# Fitting a nanobody to the bacterial protein PilZ

How do you cover a greasy patch of protein when charged and polar groups crowd its edges? That is the problem posed by our site on PilZ, a bacterial pilus assembly protein. Leucine, isoleucine and aromatic side chains lie close to arginines, acids and glutamines, and a binder that shields the first group from water must also accommodate the second.

Here is the target, which may be one domain of the protein: MLQTLLSSLRVDASNDRQETKRRYPRRYVDRCVAVVHGRTFPVENWSLGGLLLQADDRLFGNEQDLGITIKFKLRNNILDINHSATVVRKSNGKVALRLEPLSQTTGHQFQQVIDDSVAEEFAVSQA

And here is our starting nanobody: DVQLQASGGGSVQAGGSLRLSCVASQNISSIMAMGWYRQVPGSQRERVALILGDYISYAGSVEGRFTISRDNAKNSIYLQMNNLKPEDSAVYYCRAFNGRNYWGQGTQVTVSS

The predicted pose of the binder on its target:
Amino acid sequence: MLQTLLSSLRVDASNDRQETKRRYPRRYVDRCVAVVHGRTFPVENWSLGGLLLQADDRLFGNEQDLGITIKFKLRNNILDINHSATVVRKSNGKVALRLEPLSQTTGHQFQQVIDDSVAEEFAVSQA
Amino acid sequence: DVQLQASGGGSVQAGGSLRLSCVASQNISSIMAMGWYRQVPGSQRERVALILGDYISYAGSVEGRFTISRDNAKNSIYLQMNNLKPEDSAVYYCRAFNGRNYWGQGTQVTVSS
């Protein structure tokens, strides 16, 4: 699921369209990162149930409860979603987090991420 | 990849009802979000209804008239559309989001006065 989001960045269909001359926003825009205790970690994949972070697993304890901020780069802004998570697995430079159930507020925020994905598809299809 | 088959569109008189169905190719309990969108030519697909975990959202123009539901045993979502208006005429698409967008083929809904 979250790997699918990150894998879509490979752009297999476009080969190297973002080559040397490319000052493409992709390099300034990770689709999603997580901030934990002031430190930023790439998110390898995400779902409503969890995140997979690229992180030194020695920074986290199993069953550790965390406050996190998930930052999504949307078409027109960066959306910060503050949420709670628990470390459920760590191995080989990756840390898996389980997210608490969505609140009314975070449900609406994730809906905005989902809606932005549709707007982006439409914009690309018009180009 | 998620494949989606939407059905149930058709023509009705204003005030009538229709029920759209969408069957997914994989277990929908593992799909992050599913919903119904509609589109008129030249416009972006607009959200009609969305299930995101336990969170459900409707467009304001359909709230109170349309109901989205989920049946995990049948791998399906549904859209019950009541009190239909000519403004509801559009192609309706089922969507699944699981890191990428997956769309069913559209089903035409036409509401005549």

We number sequentially along each chain, without an antibody numbering scheme. Nothing here is measured: the structures are models, and the effects on binding are predictions drawn from them. Each mutant is built from the current lead, the best design up to that point, and compared with it.

## CDR2 and the target helix

We begin with Leu52Ile + Tyr55Phe. The binder's Leu52 sits against the target's Leu48, Leu102, Phe110, Gln111 and Ile114, while Tyr55 lies along Gln104, Gly107, His108 and Gln111. Predicted affinity increases, and this becomes the current lead. The binder repositions: Ile52 lets go of Leu48, Phe55 lets go of Gln111, and CDR3 reaches the target's Tyr28. Both side chains may suit this largely nonpolar stretch, but we cannot divide the credit.

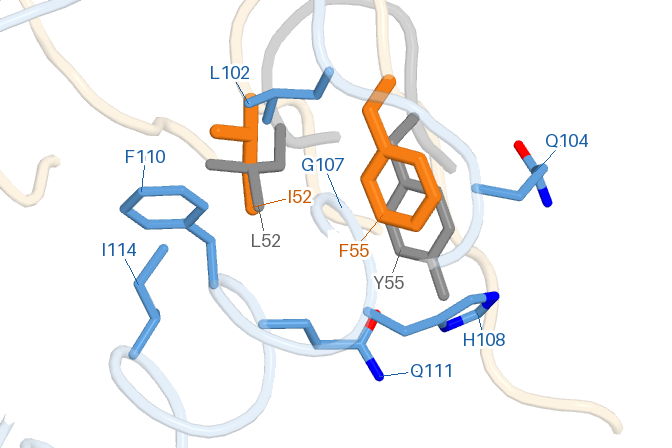
Leu52Ile + Tyr55Phe near the target's Gly107, Phe110 and Ile114, with old side chains gray, new ones orange and target residues blue. Each close-up shows one of several predicted models, with close polar atoms joined by dashes; the discussion ignores those that don't recur across predictions.

Next comes Met32Glu + Leu50Phe. Met32, in CDR1, touches the target's Trp46, Leu48 and Phe110, and Leu50, in CDR2, touches Gln111 and Ile114. The calculation strongly disfavors the pair and finds no reliable way to seat the binder. A charge among hydrophobic residues could be responsible, as could a ring too bulky for its space.

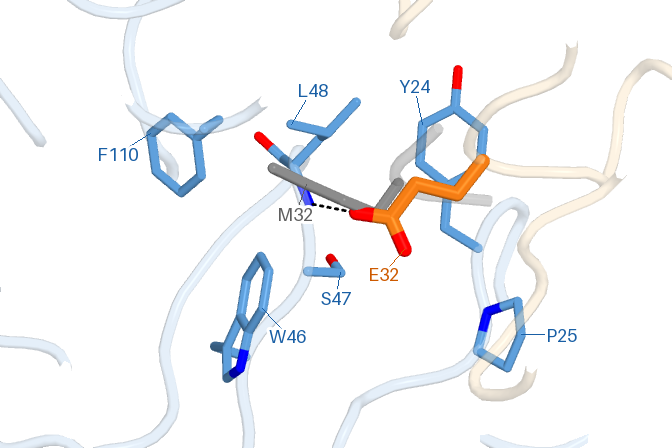
Met32Glu beside the target's Trp46, Leu48 and Phe110.

## The binder's loops and the arginine-rich segment

Now take Gly99Ile in CDR3, where the glycine makes a backbone-to-backbone hydrogen bond with the target's Tyr28. Predicted affinity rises sharply, so we carry this mutation forward. Ile99 rests on Pro25, and its backbone bonds to Arg27. CDR1 joins in, with Ser29 bonding to Arg23 and Met32 meeting Tyr24 and Arg27, although both Met32 and Ile52 leave Phe110. Replacing a flexible glycine may steady CDR3 in a shape that fits this target loop.

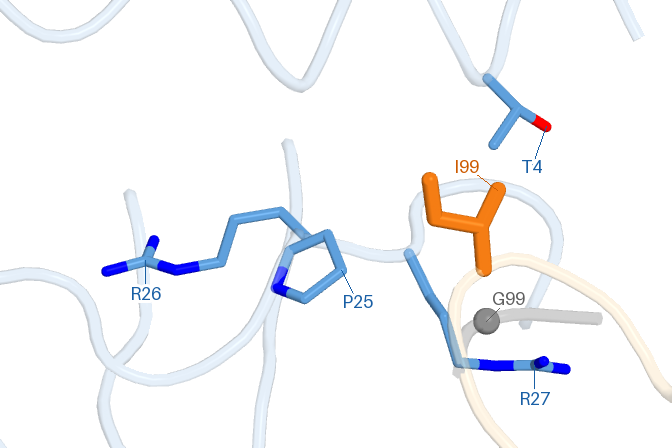
Gly99Ile near the target's Pro25, Arg26 and Arg27, with the old binder laid onto the new pose.

Ser30Asp changes a CDR1 residue that only grazes the target's Arg23, Tyr24 and Pro25. Predicted affinity is essentially unchanged, and we keep the serine. The aspartate stays just as peripheral, so a nearby arginine evidently does not guarantee a useful salt bridge.

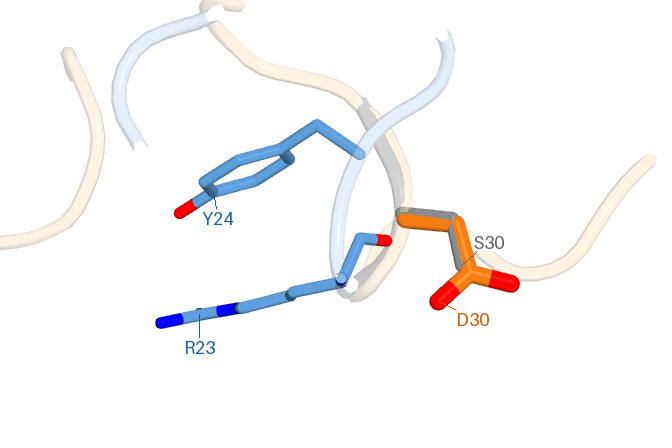
Ser30Asp beside the target's Arg23 and Tyr24.

## Around the hydrophobic patch

Ile52Asp puts the same acid in CDR2, where the isoleucine now contacts the target's Leu48, Leu102, Gln111 and Ile114. This mutant is heavily disfavored by the calculation, and no dependable pose emerges. The likely cost is twofold: we give up nonpolar packing, and we ask a carboxylate to shed its water among residues that cannot balance its charge.

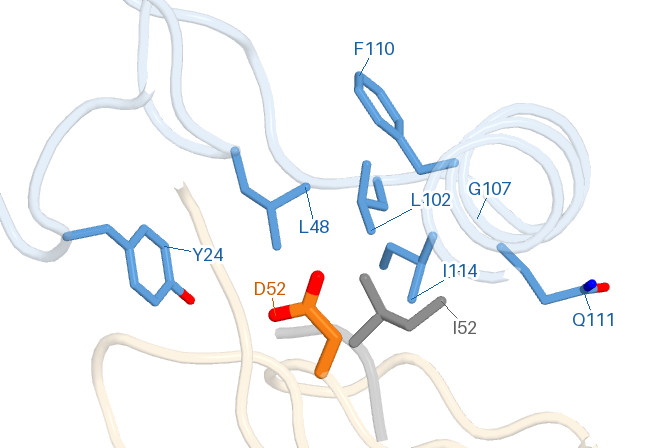
Ile52Asp among the target's Leu48, Leu102 and Ile114, with the mutant laid onto the earlier pose.

Consider Met32Ile + Asn101Trp. The binder's Met32 spans the target's Tyr24, Arg27, Ser47 and Leu48, while Asn101, in CDR3, hydrogen-bonds to Ser117 and Glu121. We see a large decrease in predicted affinity. In the shifted complex Ile32 reaches only Trp46, and Trp101 keeps the bond to Ser117 but merely lies against Glu121. Methionine's reach may matter, though the tryptophan could account for the loss by itself.

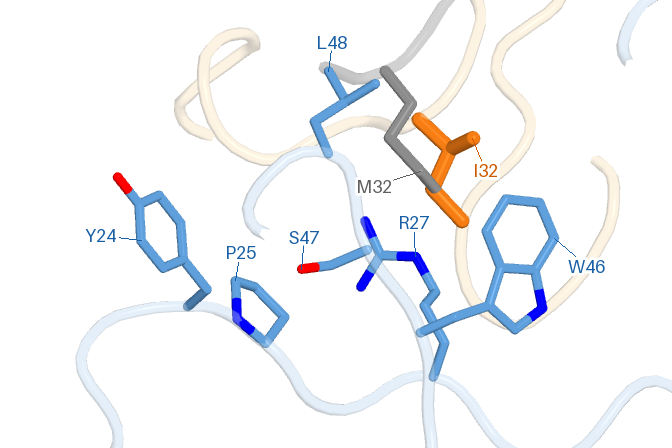
Met32Ile near the target's Tyr24, Arg27, Trp46 and Leu48.

## CDR3 between loop and helix

Asn98Ser shortens a binder residue that leans on the target's Pro25 and bonds through its backbone to Arg27. The calculation favors it, and it becomes the current lead. Ser98 keeps the backbone bond and gives up Pro25. Around it, the binder's Arg95 gains a salt bridge to Glu121 and Asn101 bonds to Arg27, while Ile99 loses its own bond there. The smaller residue probably lets its neighbors settle differently.

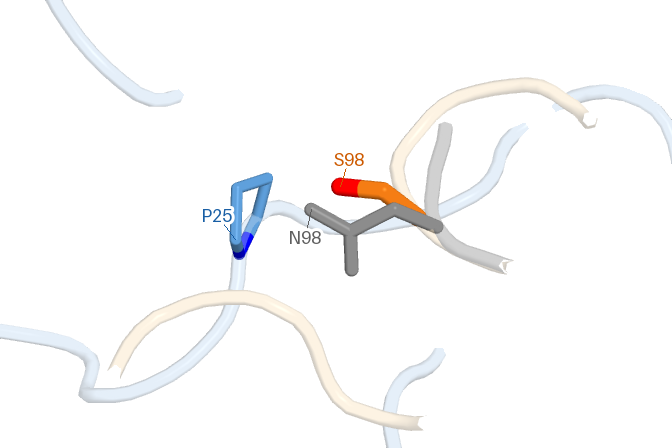
Asn98Ser beside the target's Pro25.

What about Asn101Trp alone, now that the asparagine hydrogen-bonds to the target's Arg27? Predicted affinity falls steeply. Trp101 lies against Arg27 without that bond, the binder moves, and its Met32 loses Tyr24 and Arg27. Both mutants with tryptophan here change pose, which suggests that this position has trouble accommodating a large ring.

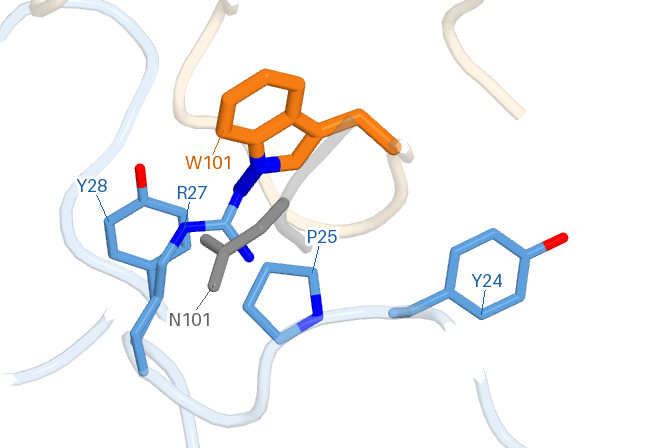
Asn101Trp near the target's Tyr24, Pro25 and Arg27, with the old binder laid onto the new pose.

Ile99Val trims a binder side chain that now just brushes the target's Pro25, Arg26 and Arg27. The calculation is indifferent, and Ile99 stays. Valine rests on Pro25, so isoleucine's extra carbon appears dispensable.

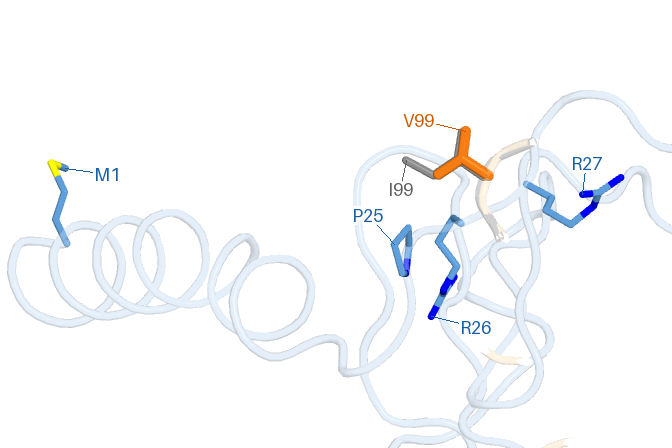
Ile99Val beside the target's Pro25, Arg26 and Arg27.

## Along the helix and the Trp46 strand

In CDR2, Ser57Asp replaces a hydrogen-bonding partner of the target's Gln111. The result is a large drop in predicted affinity. Asp57 still touches Gln111 but loses the bond, and as the binder shifts, its Tyr37 loses a bond to Asp115. A hydroxyl can donate a hydrogen bond and a carboxylate cannot, which may be the relevant difference.

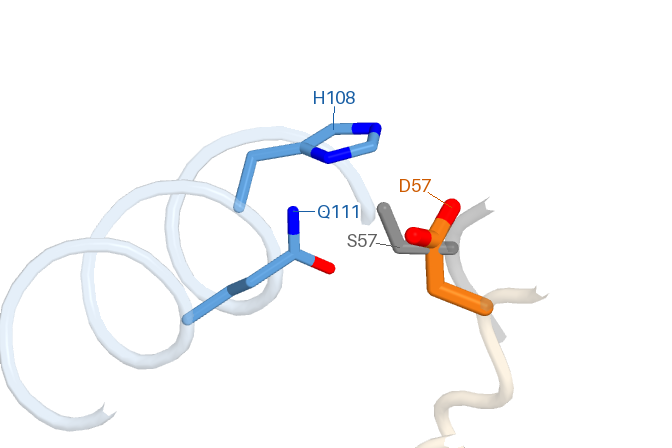
Ser57Asp beside the target's His108 and Gln111.

We turn to Ile31Asp + Phe55Met. Ile31, in CDR1, hardly reaches the target's Tyr24, whereas Phe55 covers Gln104, Gly107 and His108. Together they are strongly disfavored by the calculation. The binder slides, so that Asp31 meets Ser47 and the backbone of Leu48, Met55 misses Gln104, and Met32 leaves Tyr24, Arg27 and Trp46. A flat ring may suit the surface over Gly107 better than a flexible chain, but either mutation could drive the move.

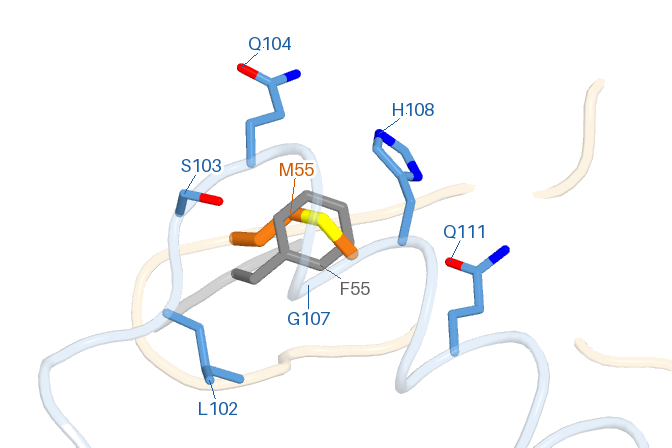
Phe55Met near the target's Gln104, Gly107 and His108.

## CDR3 and its partners

Ser98Gln + Ile99Gly alters the binder's serine, whose backbone bonds to the target's Arg27, and the isoleucine skirting Pro25 through Arg27. Predicted affinity decreases greatly. In a displaced pose, Gln98 bonds to the backbone of Trp46, Gly99 returns to Tyr28, and Met32 goes back to Phe110. This resembles the arrangement before Gly99Ile, consistent with residue 99 shaping the loop, though the glutamine may contribute.

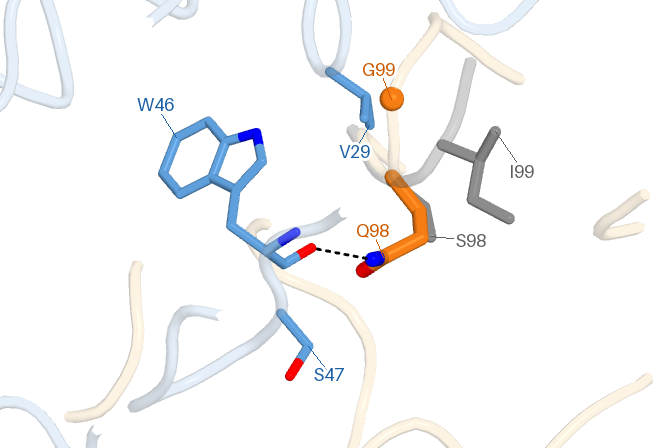
Ser98Gln + Ile99Gly near the target's Trp46 and Ser47, with the old binder laid onto the new pose.

Arg95Tyr replaces a well-connected binder residue, which bonds to the target's Ser117 and the Ile114 backbone, touches Val118 and forms a salt bridge with Glu121. Predicted affinity holds about level, and the arginine remains. Tyr95 lies against Ile114 and Val118, so nonpolar packing may compensate for the lost polar interactions.

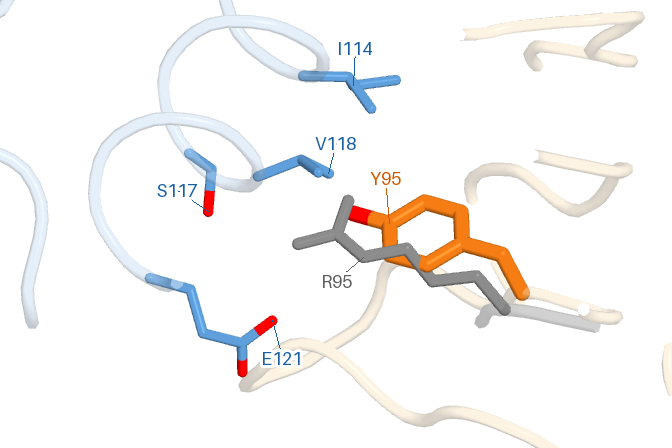
Arg95Tyr among the target's Ile114, Ser117, Val118 and Glu121.

With Ile99Leu we move the branch point of the side chain bordering the target's Pro25, Arg26 and Arg27. The calculation has no real preference, so we retain isoleucine. Leucine makes similarly faint contact, and the framework's grip on Asp115 loosens. Since valine, leucine and isoleucine perform alike, having an aliphatic side chain here seems to matter more than its exact shape.

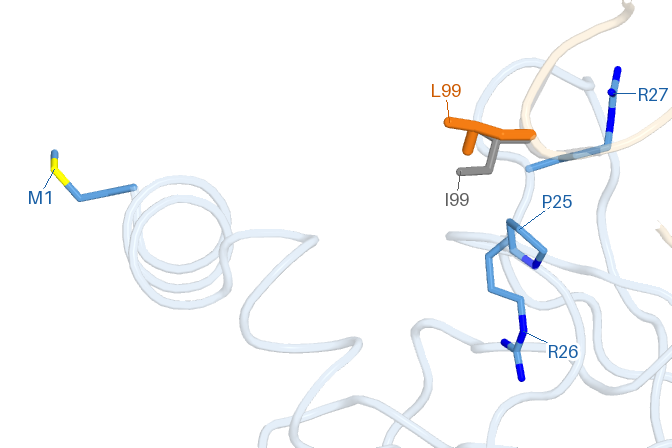
Ile99Leu beside the target's Pro25, Arg26 and Arg27.

Next door, Arg100Ser removes a binder charge that makes only glancing contact with the target's Arg27. Predicted affinity scarcely moves, and the lead stands. Serine is equally marginal, suggesting that the two arginines were not repelling each other much.

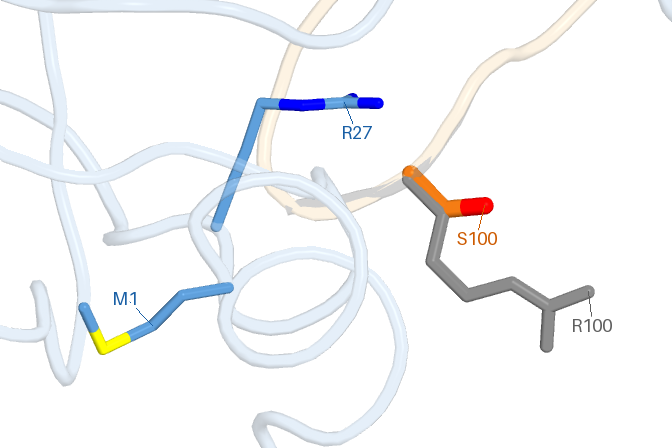
Arg100Ser near the target's Met1 and Arg27.

Arg100Asn puts an amide in place of that same arginine on the fringe of the target's Arg27. The calculation rates it on a par with the current lead, which we keep. Asn100 skims Arg27 and Val29, and the binder's Arg95 loses its bond to Ile114. Position 100 is probably too exposed to discriminate among these polar residues.

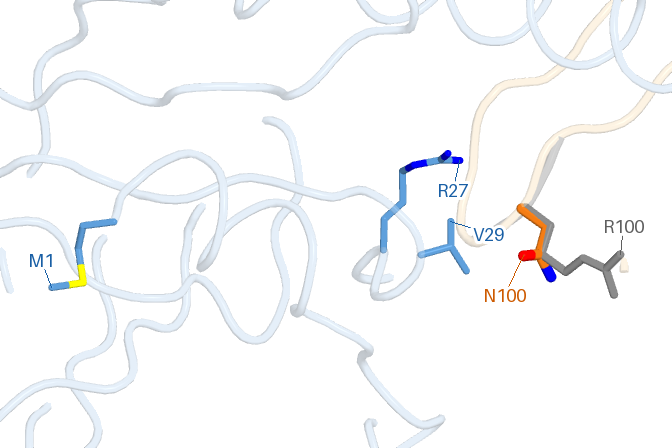
Arg100Asn near the target's Arg27 and Val29.

## CDR2 and neighboring CDR1

Gly53Phe adds a ring in CDR2, where the glycine lies at the edge of the target's Tyr24 and Leu48. Predicted affinity decreases. Phe53 does nestle against the target's Trp46, Leu48, Leu99, Leu102 and Phe110, but the binder shifts, and its Met32 loses Tyr24, Arg27 and Ser47. Good local packing apparently fails to repay what is disturbed elsewhere.

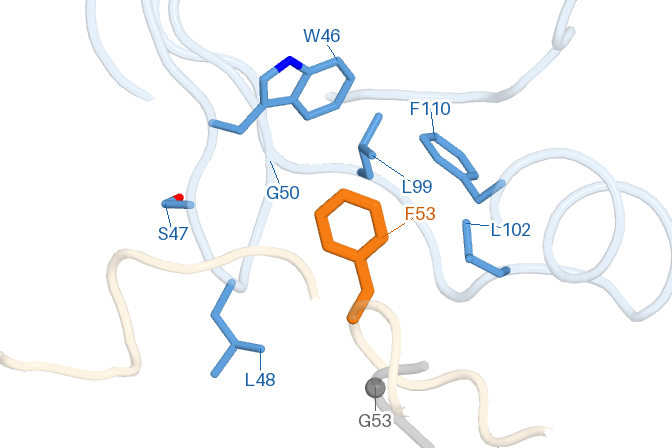
Gly53Phe among the target's Trp46, Leu48, Leu102 and Phe110.

Ser30Pro + Ser57Asp changes the binder serine loosely adjoining the target's Arg23 through Pro25 and the one bonded to Gln111. The calculation disfavors this mutant by a wide margin, with no trustworthy pose. Ser57Asp was already costly alone and may suffice as an explanation, leaving the proline's effect unknown.

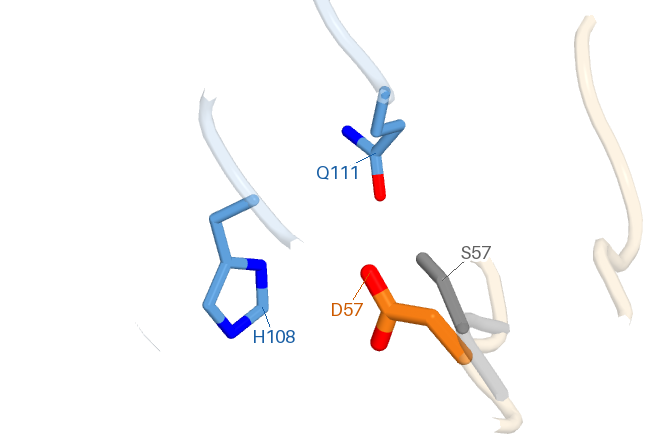
Ser57Asp near the target's His108 and Gln111, with the mutant laid onto the earlier pose.

## What PilZ asks of a binder

The best design overall carries Leu52Ile + Tyr55Phe + Asn98Ser + Gly99Ile. Its interface is modelled with confidence, and its predicted affinity is far above that of the starting nanobody.

Here is its sequence: DVQLQASGGGSVQAGGSLRLSCVASQNISSIMAMGWYRQVPGSQRERVALIIGDFISYAGSVEGRFTISRDNAKNSIYLQMNNLKPEDSAVYYCRAFSIRNYWGQGTQVTVSS

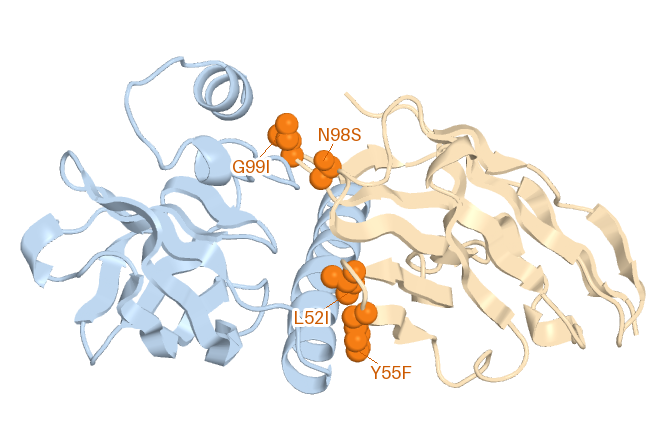
The final complex, with the target pale blue, the binder pale orange and side chains that differ from the start as orange spheres.

The predictions favor a nonpolar center. The binder's Ile52 covers the target's Leu48, Leu102, Phe110 and Ile114, flanked by Leu50 and Phe97, with Phe55 over Gly107 and His108. Met32 links the Trp46 strand to Tyr24 and Arg27, although it was never changed alone. Farther along the helix, the framework's Tyr37, Arg47 and Trp103 engage Asp115, Val118 and Glu121, contacts these mutants do not directly test.

Around that center, the predictions favor small neutral polar residues: the binder's Ser57 for the target's Gln111, and Ser98 and Asn101 for Arg27. Position 99 does best with an aliphatic side chain. There is more freedom at 95, which accepts arginine or tyrosine, and at the peripheral positions 30 and 100, which tolerate the polar swaps tried singly.

The calculations argue against aspartate at 52 or 57, glycine at 99, and large rings at 53 or 101. Above all, they favor a binder that holds the target's helix while keeping CDR1 and CDR3 against its arginine-rich loop.